The target is a TPR repeat protein from Bacillales.

Target sequence: MRWQTTDVDTYQQSKAYVDTILVPLVPVSLDDEMRSKVAMGEYISLITMEMEKQFRGRLLQLPPLMYPSTESEESIGERLSIWVDEFRTHEVKHVIWLTSDPRLKKLEDVAPGLLLWIPHLPVEHLDPNYRTKTIRDQMQQLLPVVMDEWRKEDGLV

Starting binder sequence: MEEEEYFEDADDEYYEQVYEAYRKLFEFLIDAVLSEDEEDREKAREQIRRVKESFEDNYPEYIEEFEEFEDKFKKLAQ

All structures and outcomes here are computed predictions, and no binding was measured.

## Mutant 1: A10F

Ala10, in the binder's first helix, has no steady contact with the target. A10F is predicted to be tolerated, without a gain, so the parent sequence stays as it is. The new ring rests against target Lys106, but this contact apparently adds little.

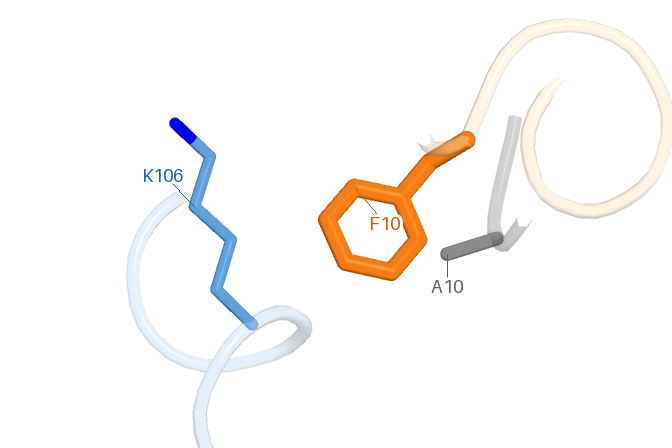
A10F beside target Lys106, with the old side chain in gray, the new one in orange and target residues in blue. Only one of the repeated predictions is pictured each time, with dashes for its possible hydrogen bonds; the description keeps to bonds found in a majority of the models.

## Mutant 2: Q47M

Gln47, in the binder's second helix, lies against target Leu126 and hydrogen-bonds to Asp127, including its backbone. Q47M is predicted to stabilize the complex and becomes the parent sequence. Methionine gives up the hydrogen bonds but touches Leu126, Asp127 and Tyr130, while binder Leu29 loses contact with Leu126. A flexible nonpolar chain probably suits the leucine and tyrosine surface better than an amide does.

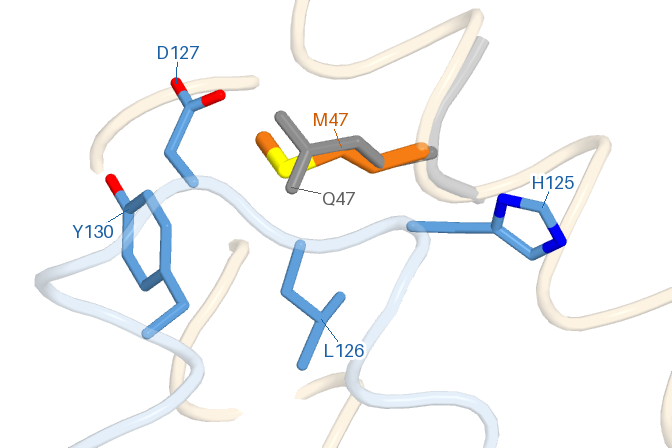
Q47M with target His125, Leu126, Asp127 and Tyr130.

## Mutant 3: Q17N

Q17N shortens a first-helix side chain that hydrogen-bonds to target Lys105 and leans on Trp117. The edit is predicted to be harmful and is dropped. Asparagine only grazes Lys105, Trp117 and Pro119. It offers the same amide, but with one less carbon it seems unable to reach its partners.

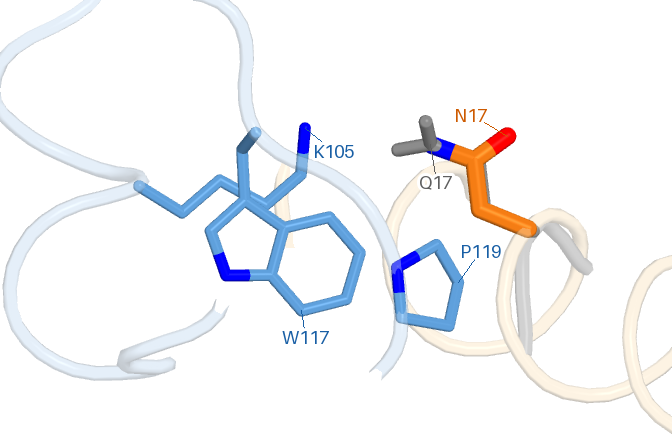
Q17N with target Lys105, Trp117 and Pro119.

## Mutant 4: A21M

A21M replaces a first-helix alanine that sits against target Pro119 and Leu121. It is predicted to be severely damaging and is discarded. The binder can no longer be placed reliably on the target, so its new contacts are unknown. A plausible explanation is that the helix lies too close to the target here to admit a long side chain.

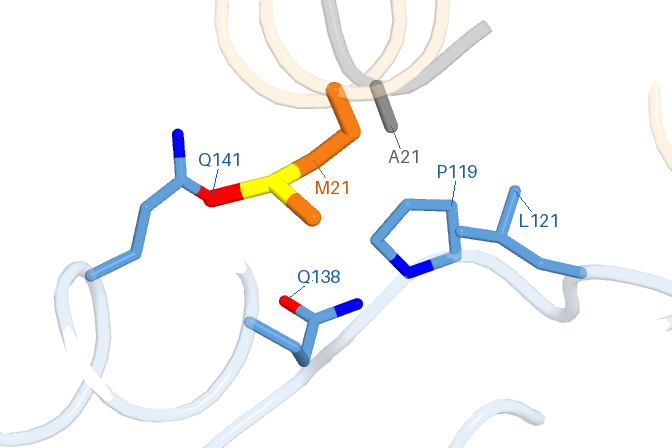
A21M with target Pro119, Leu121, Gln138 and Gln141.

## Mutant 5: Y14M

Tyr14, in the binder's first helix, contacts target Pro102, Lys105 and Trp117. Y14M is predicted to be advantageous and joins Q47M in the parent sequence. Methionine keeps the same partners, and the changes appear around it. Binder Glu13 gains a salt bridge to Lys105, though it also nears the like-charged target Glu108, and binder Gln17 gains a hydrogen bond to the Trp117 backbone. The slimmer side chain may let the helix settle into a better position.

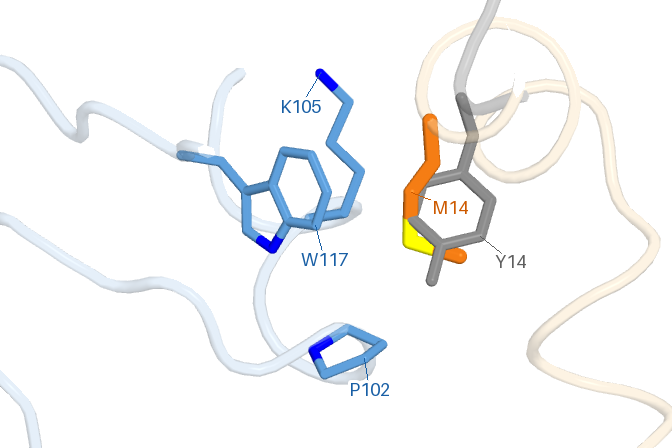
Y14M with target Pro102, Lys105 and Trp117.

## Mutant 6: K43F

Lys43, in the binder's second helix, only brushes target Asp127. K43F is predicted to destabilize the complex, and the lysine stays. Phenylalanine lies against Asp127, and binder Tyr6 picks up a contact with target Asp109. Despite the added contact, replacing a positive charge with a nonpolar ring beside a carboxylate is probably a poor trade.

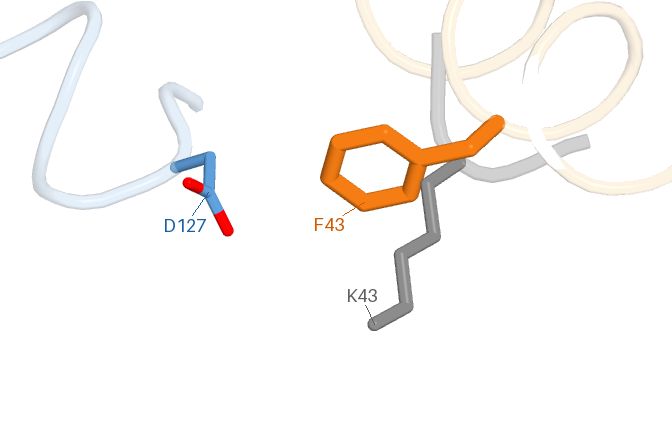
K43F beside target Asp127.

## Mutant 7: M14F

M14F puts a ring at the position where the binder's methionine meets target Pro102, Lys105 and Trp117. This mutant is predicted to be very harmful and is set aside. Phenylalanine touches the same residues, but binder Glu13 loses its salt bridge, and Gln17 loses both its hydrogen bond to the Trp117 backbone and its contact with target Pro119. Tyrosine also trails methionine here, which suggests that a rigid ring keeps these neighbors from their partners.

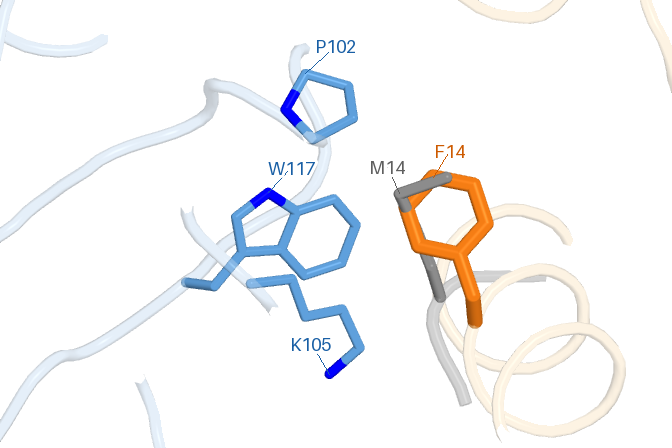
M14F with target Pro102, Lys105 and Trp117.

## Mutant 8: M47E

Binder Met47 lies across target Leu126, Asp127 and Tyr130. M47E is predicted to be damaging, so methionine is retained. Glutamate keeps only a hydrogen bond to the Asp127 backbone. Elsewhere, binder Lys43 gains a salt bridge to Asp127, Phe28 trades target Asp137 for Tyr130, and Asn58 loses its hydrogen bond to target His120. As with glutamine, a polar tip appears to serve this patch less well than nonpolar contact, and the negative charge near Asp127 may add to the cost.

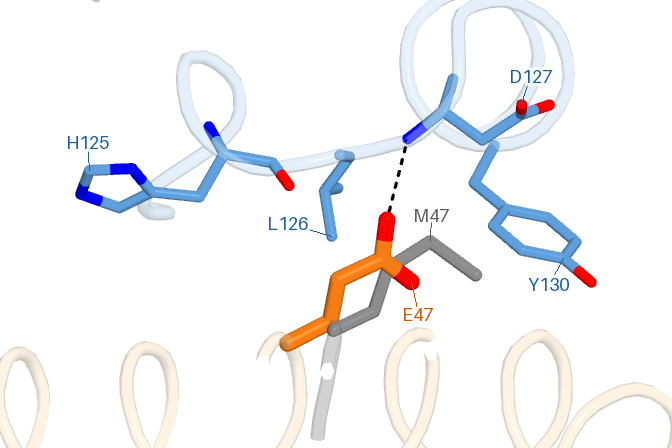
M47E with target His125, Leu126, Asp127 and Tyr130.

## Mutant 9: M14P

M14P changes the first-helix methionine that touches target Pro102, Lys105 and Trp117. It is predicted to destabilize the complex greatly and is not carried forward. Proline reaches only Lys105, and binder Glu13 loses its salt bridge. Proline is likely too short to cover this site, and it may also distort the helix because it lacks a backbone NH.

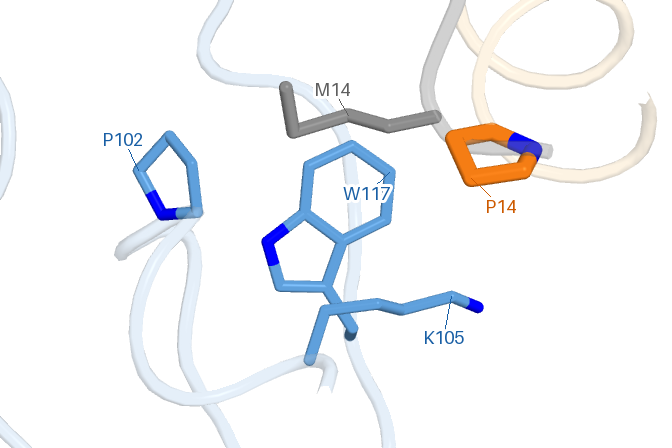
M14P with target Pro102, Lys105 and Trp117.

## Mutant 10: E13D

Glu13, in the binder's first helix, forms a salt bridge with target Lys105 while sitting close to the negative Glu108. E13D is predicted to be harmless but no improvement, leaving the parent sequence unchanged. Aspartate preserves both the salt bridge and the nearness to Glu108, so side-chain length seems to matter little here.

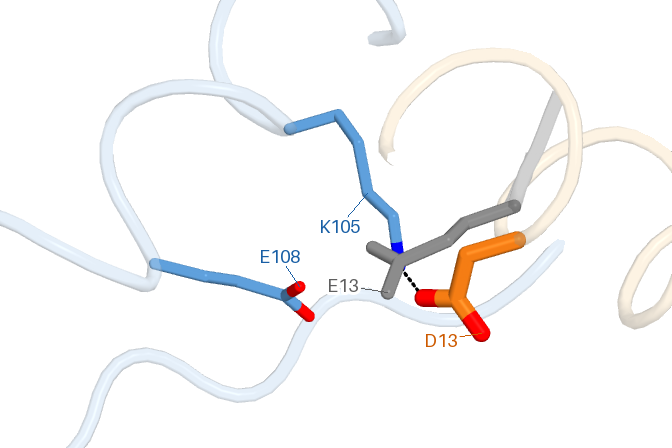
E13D with target Lys105 and Glu108.

## Mutant 11: Y22F

Tyr22, in the binder's first helix, hydrogen-bonds to the backbone of target His120 and touches Leu121 and Pro122. Removing its hydroxyl with Y22F is predicted to be harmful, and tyrosine is kept. Phenylalanine retains only the Leu121 contact. The hydroxyl probably both satisfies the target backbone and holds the ring in place against this loop.

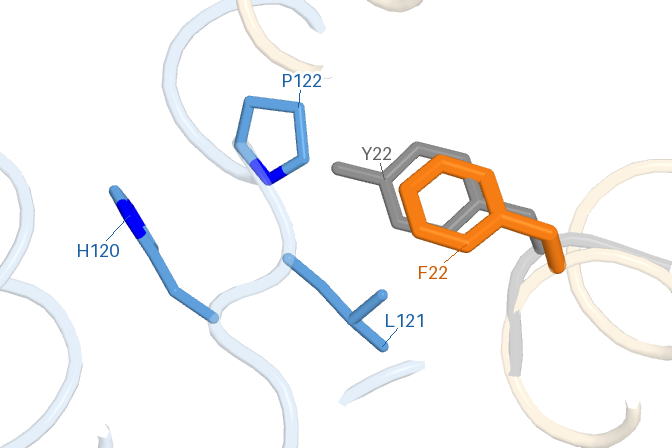
Y22F with target His120, Leu121 and Pro122.

## Mutant 12: E5K

E5K reverses the charge of a residue near the binder's N-terminus that makes no lasting target contact. The edit is predicted to be neutral and is not adopted. Lysine finds no steady partner either, which presumably explains why the charge makes little difference.

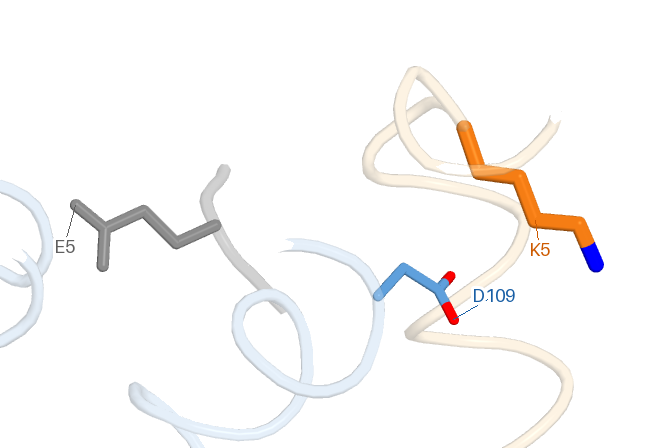
E5K and target Asp109, with the old binder overlaid on the new pose.

## Mutant 13: E8Y

Glu8, also early in the binder's first helix, has no consistent partner on the target. E8Y is predicted to be tolerated, with no benefit, and the parent sequence stands. Tyrosine likewise stays out of regular contact, suggesting that the position lies outside the interface.

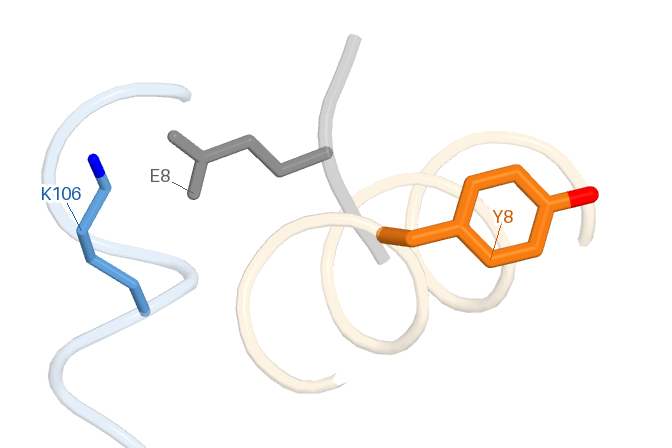
E8Y with target Lys106.

## Mutant 14: L29E

Leu29, in the binder's first helix, rests on target Tyr130. L29E is predicted to destabilize the complex and is rejected. Glutamate hardly reaches the ring. Binder Phe28 gains contact and a backbone hydrogen bond with Tyr130 but leaves target Asp137, Met47 loses target Asp127, and Tyr6 gains target Asp109. A charge in this nonpolar cluster seems to rearrange the packing for the worse.

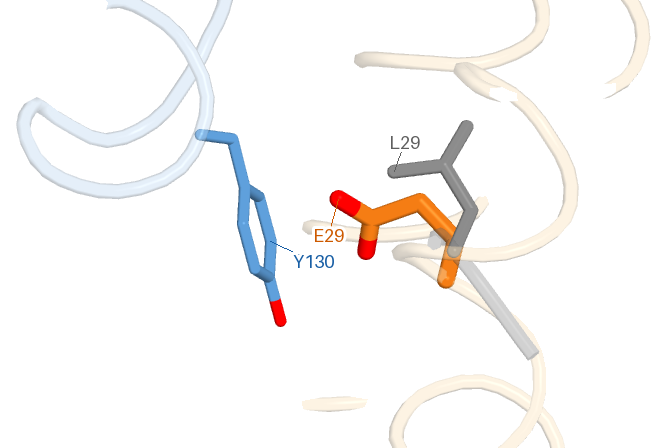
L29E and target Tyr130, with the old binder overlaid on the new pose.

## Mutant 15: Y59K

Tyr59, in the loop after the binder's second helix, hydrogen-bonds to the backbone of target His120. Y59K is predicted to be damaging and is left out. Lysine makes no steady contact. Binder Tyr22 and Asn58 also lose their hydrogen bonds to His120, and Phe28 loses target Thr134. These wider losses suggest that Tyr59 helps organize the whole group around His120.

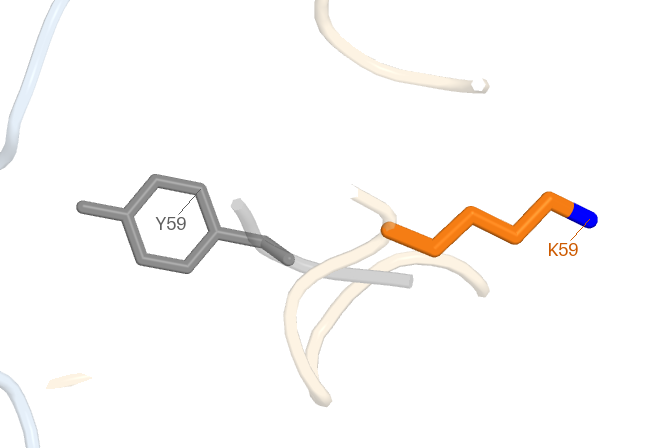
Y59K, with the old binder overlaid on the new pose and no target residue near enough to draw.

## Mutant 16: N58D

Asn58, at the end of the binder's second helix, touches target His120 and hydrogen-bonds to it. N58D is predicted to be helpful and enters the parent sequence alongside Y14M and Q47M. Aspartate makes the same contacts, so they do not explain the gain. A carboxylate may simply be a better partner for histidine, especially if the ring carries some positive charge.

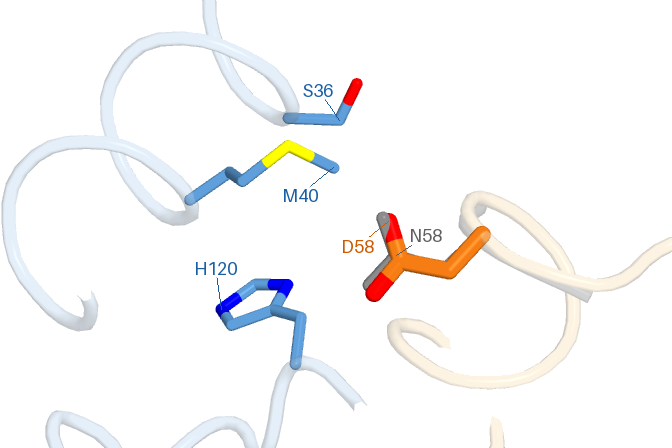
N58D with target Ser36, Met40 and His120.

## Mutant 17: R50K

Arg50, in the binder's second helix, lies against target His125. R50K is predicted to be advantageous and is added to the parent sequence. Lysine keeps the charge and the His125 contact, while binder Asp31 gains a contact with target Tyr130. The smaller side chain might allow a small shift in fit, but the contacts leave the cause unclear.

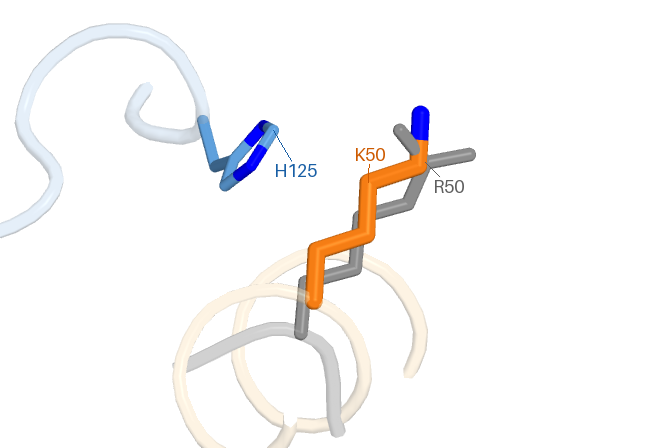
R50K beside target His125.

## The resulting design

The best design is mutant 17, which carries Y14M+Q47M+R50K+N58D. It is predicted to form a much more favorable complex than the starting binder, and its interface is modelled with confidence.

Final binder sequence: MEEEEYFEDADDEMYEQVYEAYRKLFEFLIDAVLSEDEEDREKAREMIRKVKESFEDDYPEYIEEFEEFEDKFKKLAQ

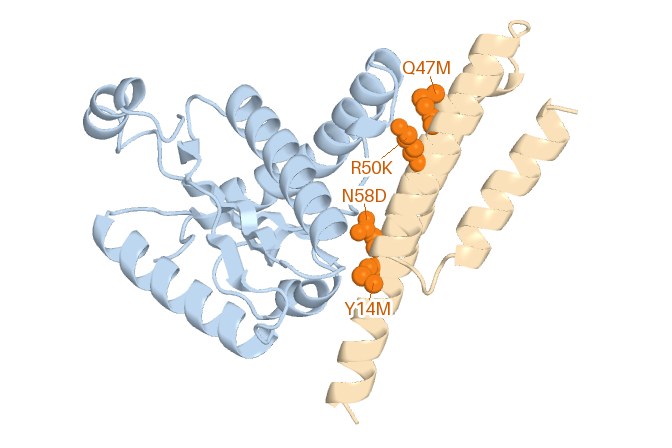
The final complex, with the target in pale blue, the binder in pale orange and the side chains that differ from the start as orange spheres.

## What the target wants

Around target Pro102, Lys105 and Trp117, the predictions favor a flexible methionine at binder position 14 over an aromatic ring or proline. They also favor the reach of glutamine at 17, while either acidic residue at 13 can pair with Lys105.

Along the target loop from Pro119 to Pro122, the predictions favor a small alanine at binder position 21 and hydrogen-bonding side chains around His120: tyrosines at 22 and 59, and aspartate at 58. Added bulk at 21 and loss of the hydroxyl at 22 are best avoided.

Around target Leu126 and Tyr130, they favor nonpolar side chains, with leucine at binder position 29 and methionine at 47, and disfavor glutamate at either. Nearby, lysine is preferred to phenylalanine at 43 and to arginine at 50. Binder Phe28 and the salt bridge from Lys24 to target Asp137 also contribute contacts in the model, though neither position was edited. The edits at binder positions 5, 8 and 10 make little predicted difference, and the added rings at 10 and 43 show that extra contact alone need not improve a design.